Designing a minibinder against a sorbitol PTS component

The starting design was a helical minibinder of 92 residues, modelled with its third and fourth helices lying against a largely loop-built surface of the target, a bacterial glucitol/sorbitol-specific PTS system IIBC component domain protein. Every structure and binding outcome described here was computed, not measured.

Target sequence: MRRIKMYKSIVIHAGSGGWGGPLTILPTETKHKIVSVTGGGIHPVAAKIAEMTGCEAVDGFSTGVPDAEILVAVVDCGGTARCGVYPKKRILTVNVLPVGKTGPLAQYITEDVYVSAVNESCMQEADGNIPAAEPVPVQRAHTSETPKTKA

Starting binder sequence: QSYREFIEEVKRRVRAGEMTLEDFVQVLRDLEELAASISVRELEDYQRLVELMVVEMYRHMVRKGMPNEDFSRVGRAHDMVYLAVKKRRAAQ

Folding the sequences together gives this model.
Amino acid sequence: MRRIKMYKSIVIHAGSGGWGGPLTILPTETKHKIVSVTGGGIHPVAAKIAEMTGCEAVDGFSTGVPDAEILVAVVDCGGTARCGVYPKKRILTVNVLPVGKTGPLAQYITEDVYVSAVNESCMQEADGNIPAAEPVPVQRAHTSETPKTKA
Amino acid sequence: QSYREFIEEVKRRVRAGEMTLEDFVQVLRDLEELAASISVRELEDYQRLVELMVVEMYRHMVRKGMPNEDFSRVGRAHDMVYLAVKKRRAAQ
């Protein structure tokens, strides 16, 4: 018996003072967890992403989510150590704080995997709905280069 | 405060190549437990010093070409320190 979940794709832009993105968030049946690693439960940004996409928001401190199931990790990194762990694994990363490409893992923080200073107004629906059965592509850093953020 | 001296010694051992991954993860677990004993006024400094210690370890791990699994182990342990401190600060 086949189940088809109807997810919506969104685009997330950097907020004021932010860096990176825009990120296209393409859920699949395998990747549809929005993992909040900000502490204190589900961050409003993670909740909004889940609401707009139809995905599941998860508190990453209370529930272990296998990396392969993580669609987006939402972090509140004000220091350098926590900003690059998910980017290094090529997991889409949304930082709610205005921290850019920095720290010991900076080489892994690229505009195709990381976006910062994100709040709820930074998101919009993308072109059409993507069936959950479609694979989620990993964006290439050099696929379509346009002028970067003016950091 | 003795946590500052401890953290600086850990950083020295990381730079000197004297710290295994297992030792460092255990350091982070010890610092998670210690967070309950840190005075409220020192919590921000404590968090900052732990962050700098982890930065040193990540620099070491990058130079050594360590696999993503090892970075995830350090990251998860550091997240637990981060959470412990954040919960203490939010209770003010």

From helix 3, binder Val54, Val55, Tyr58 and Arg59 together covered a nonpolar patch formed by target Ala81, Val85, Pro104 and Leu105. Helix 4 met more polar ground. Its Asn68, Phe71 and Ser72 lay by target Lys88 and Lys89, while its His78, Asp79, Tyr82, Leu83 and Lys86 engaged the region around target Phe61, Asp76 and Arg82. Each step made one replacement in the baseline, meaning the best design up to that point.

The first step changed binder Val54 to Arg in helix 3. Predicted affinity was far lower than for the baseline. Valine had rested against target Ala81, whereas the arginine variant could not be placed on the target with confidence. A long, charged side chain probably did not suit this nonpolar spot.

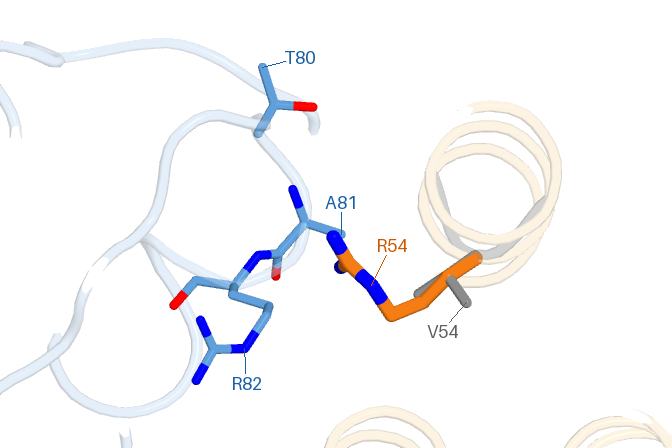
Val54 to Arg, laid onto the earlier design's pose, with the old side chain gray, the new one orange and target Thr80, Ala81 and Arg82 blue. Dashes in these pictures mark polar contacts in a single prediction; the text counts only contacts that most of the models share.

In helix 4, binder Tyr82 to Arg was predicted to hinder binding severely. Tyrosine had touched target Phe61, Asp76 and Arg82, with a hydrogen bond to Asp76. The new arginine formed a salt bridge with Asp76, but left Phe61 and brought its positive charge close to the target's own Arg82. Repulsion and the missing ring likely outweighed both the bridge and some new packing by binder Asp79 and Met80.

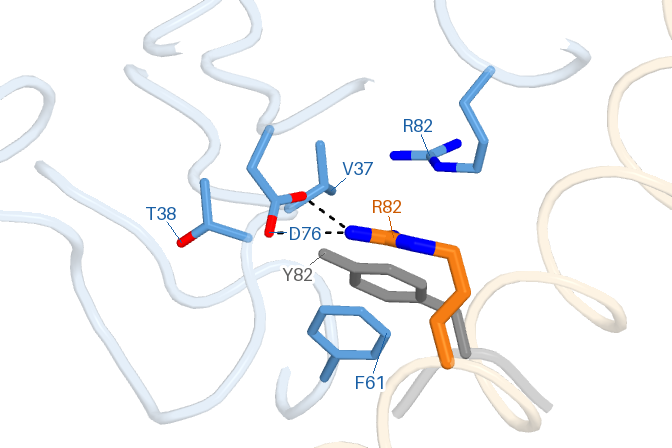
Binder Tyr82 to Arg, with target Val37, Thr38, Phe61, Asp76 and Arg82.

For binder Ser72 to Glu, also in helix 4, the model expected binding to fall sharply. A hydrogen bond to target Lys89 became a salt bridge, but the glutamate also sat near the negative target Asp67, and binder Val54 lost touch with target Ala81. The likely lesson was that a new charge must suit all its neighbours.

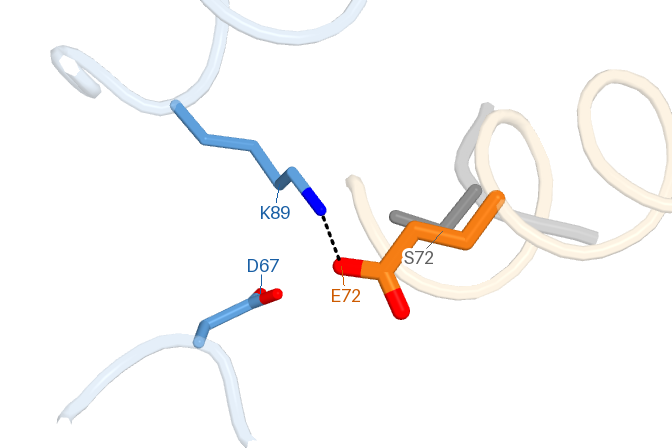
Ser72 to Glu, beside target Asp67 and Lys89.

Changing binder Tyr58 to Arg in helix 3 gave much lower computed affinity than the baseline. The ring had spanned target Ala81, Val85, Pro104 and Leu105, and with arginine no reliable arrangement of the complex emerged. Burying a charge in that patch was presumably too costly.

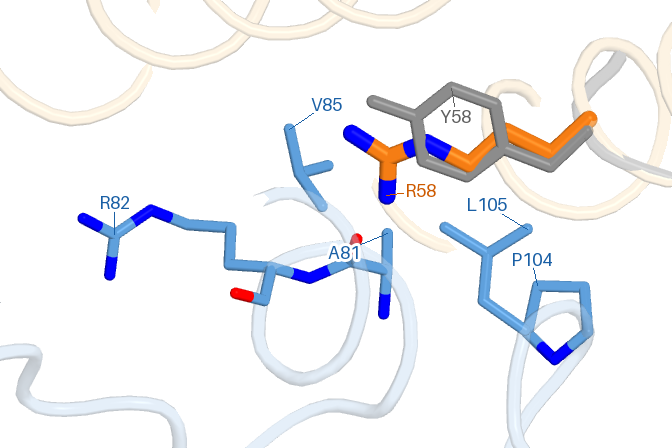
Tyr58 to Arg, overlaid on the earlier design's pose, with target Ala81, Arg82, Val85, Pro104 and Leu105.

At the same position, Tyr58 to Phe was predicted to help binding, and it entered the baseline. Phenylalanine kept the same target partners, although binder Arg59 lost contact with target Pro104. Since only the hydroxyl had been removed, the nonpolar patch seemed to prefer a ring without a polar tip.

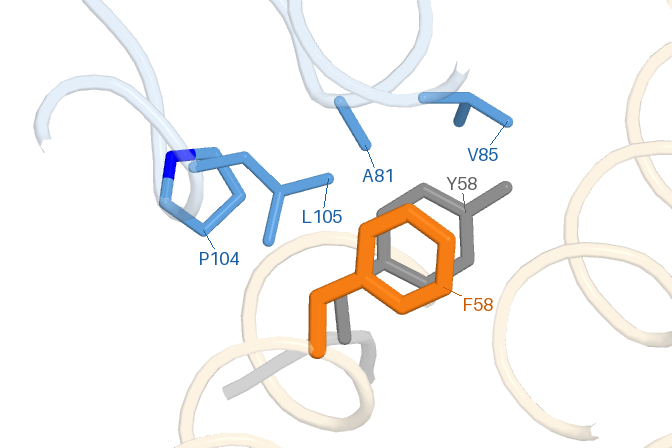
Tyr58 to Phe, among target Ala81, Val85, Pro104 and Leu105.

For binder Tyr82 to Phe in helix 4, binding was expected to fall. The new ring lay against target Phe61, Asp76 and Arg82, but could not make tyrosine's hydrogen bond to Asp76. Here, unlike at binder position 58, the hydroxyl had a polar partner and appeared to earn its place, so tyrosine stayed.

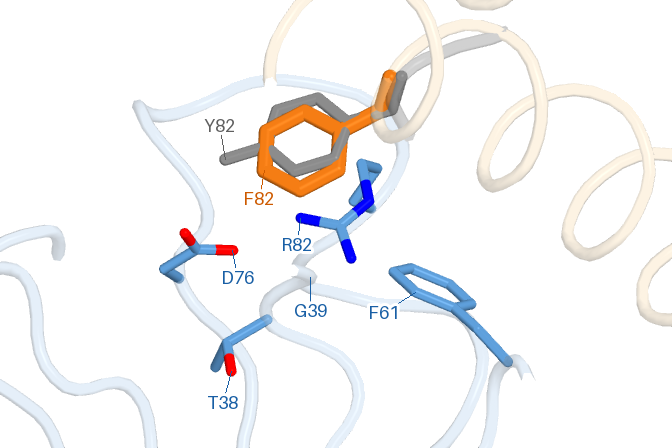
Binder Tyr82 to Phe, with target Thr38, Gly39, Phe61, Asp76 and Arg82.

The variant with binder Glu51 to Met, in helix 3, had lower predicted affinity than the baseline. Both side chains leaned on target Thr80, so the contacts did not explain the difference.

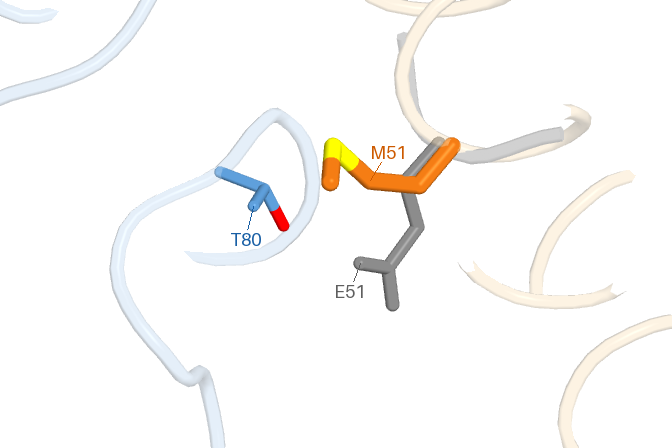
Glu51 to Met, next to target Thr80.

In helix 1, binder Lys11 to Met was modelled as roughly neutral for binding and was not kept. Neither residue made a lasting contact with the target.

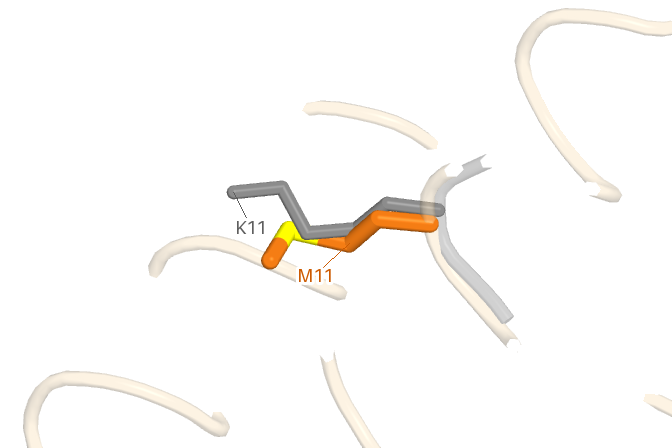
Lys11 to Met, with no target residue near enough to draw.

With binder Asn68 to Glu in helix 4, the model expected binding to fall. Asparagine's hydrogen bond to target Lys88 gave way to a salt bridge, and contact with target Lys89 remained. The contacts showed no clear defect, though an ion pair may fail to repay the cost of drawing its charges out of water.

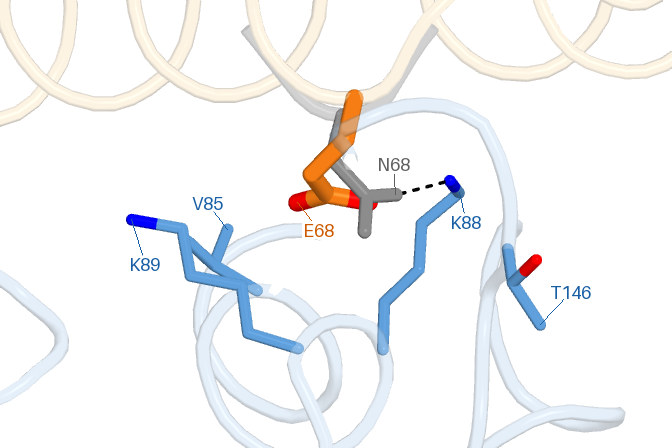
Asn68 to Glu, with target Val85, Lys88, Lys89 and Thr146.

Binder Gly75 to Ala, in helix 4, gave higher predicted affinity than the baseline and was carried forward alongside Phe58. Glycine had made no stable contact, whereas alanine reached target Val85. Binder Tyr82 also regained contact with target Phe61. The added methyl group plausibly filled a small gap, and alanine's greater preference for helices may have contributed.

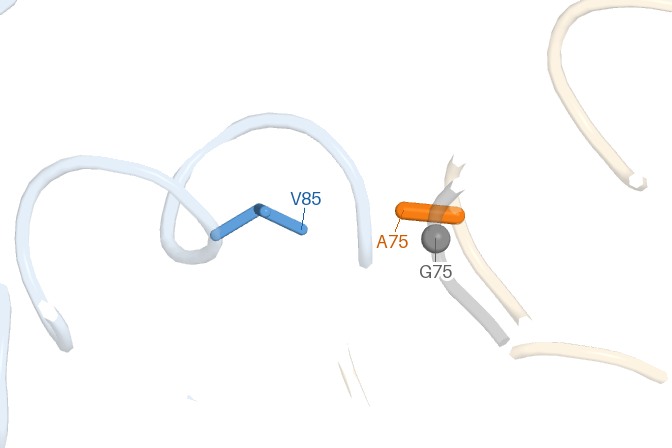
Gly75 to Ala, beside target Val85.

Binder Tyr82 to Arg, tried on this updated baseline, was predicted to hinder binding greatly. As before, the ring's contact with target Phe61 was exchanged for a salt bridge to target Asp76 and a like charge near target Arg82. Binder His78 and Leu83 also lost their respective contacts with target Arg82 and Gly39. The gains elsewhere had apparently not made this site more tolerant of arginine.

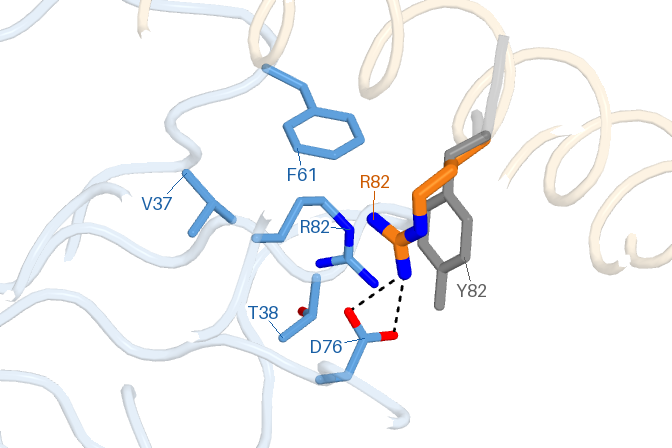
Binder Tyr82 to Arg, shown among target Val37, Thr38, Phe61, Asp76 and Arg82.

For binder Glu8 to Ala in helix 1, binding was expected to hold about level, and the baseline stood. This position had no persistent contact with the target before or after.

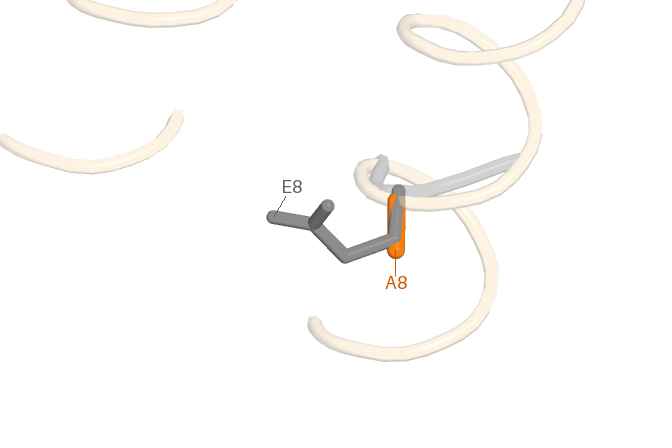
Glu8 to Ala, with no target residue close enough to show.

With binder Arg76 to Lys in helix 4, computed affinity was similar to the baseline, and arginine was retained. It had only grazed target Gly60, and lysine found no regular partner. Binder Met80 and Tyr82 both lost contact with target Phe61 at little apparent cost, a caution against giving that contact too much weight.

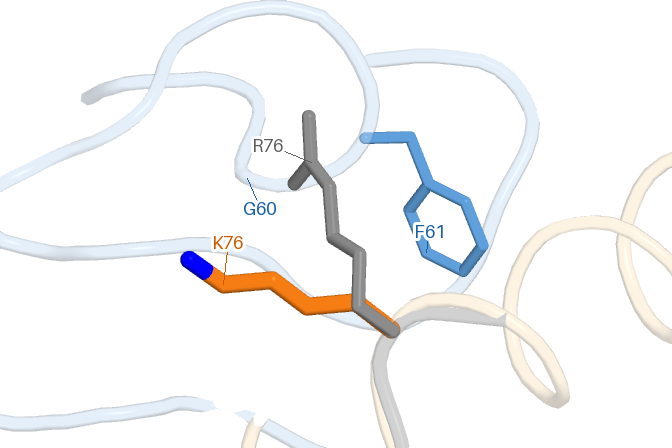
Arg76 to Lys, near target Gly60 and Phe61.

In helix 3, binder Phe58 to Leu was predicted to hinder binding. Leucine still touched target Ala81 and Pro104 but no longer reached Val85 or Leu105, and binder Met80 parted from target Phe61. Being nonpolar seemed insufficient without the breadth of a ring.

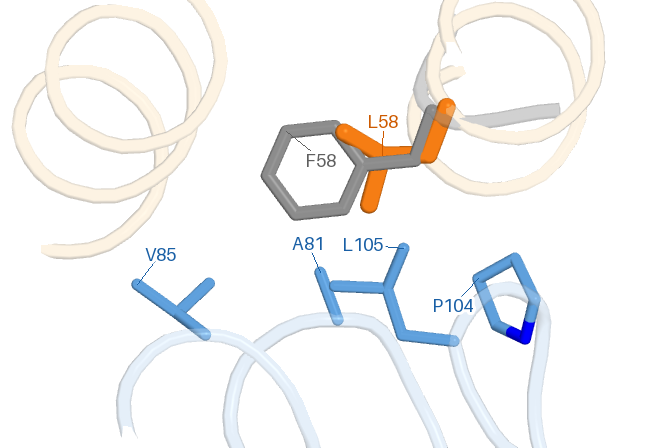
Phe58 to Leu, with target Ala81, Val85, Pro104 and Leu105.

For binder Val55 to Ala in helix 3, the model expected binding to rise, and the replacement was kept. Valine had touched target Thr80 and Pro104, and alanine added Ala81. Binder Leu52 and Val54 gained contacts with target Thr80 and Ala81 respectively, while binder Tyr82 lost its contact with target Arg82. The smaller side chain may have let the helix settle closer.

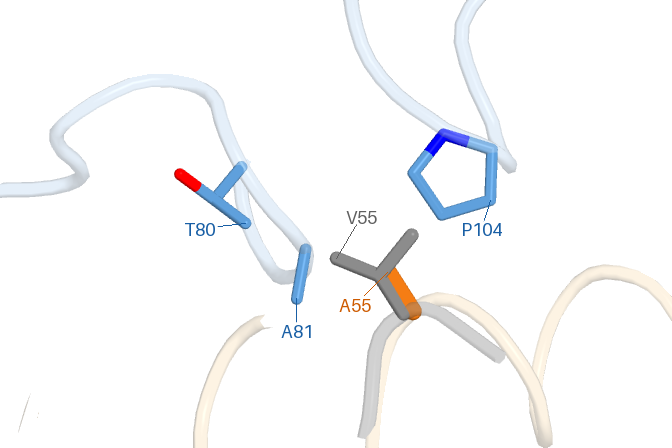
Val55 to Ala, with target Thr80, Ala81 and Pro104.

The best design overall combined Tyr58 to Phe, Gly75 to Ala and Val55 to Ala. It was predicted to bind far better than the start, and its interface was modelled with confidence.

Final binder sequence: QSYREFIEEVKRRVRAGEMTLEDFVQVLRDLEELAASISVRELEDYQRLVELMVAEMFRHMVRKGMPNEDFSRVARAHDMVYLAVKKRRAAQ

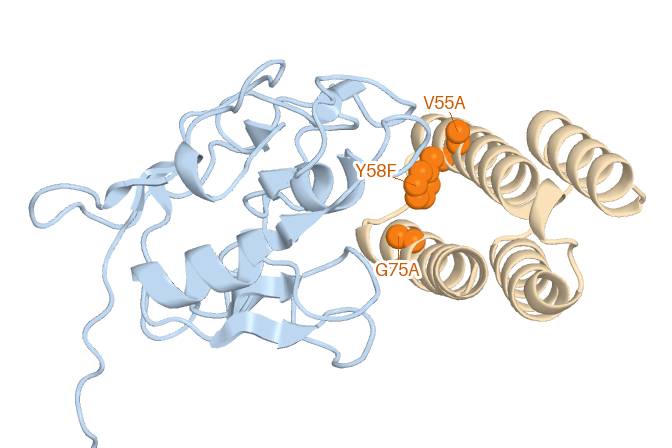
The whole final complex, with the target pale blue, the binder pale orange and the side chains that differ from the start as orange spheres.

Taken together, the predictions favored a close nonpolar fit over target Ala81, Val85, Pro104 and Leu105, supplied by phenylalanine at binder position 58, valine at 54 and small alanines at 55 and 75. Along helix 4 they favored neutral hydrogen-bonding side chains: binder Asn68 and Ser72 for target Lys88 and Lys89, and binder Tyr82 for target Asp76. Binder Phe71, His78, Asp79, Leu83 and Lys86 also lined the final interface, with Asp79 forming a salt bridge to target Arg82, but these were never varied.

The predictions disfavored arginine at binder positions 54, 58 and 82, glutamate at 68 and 72, methionine at 51, and losing either the ring at 58 or the hydroxyl at 82. On this surface, they rewarded well-sized nonpolar side chains and preserved hydrogen bonds over added salt bridges.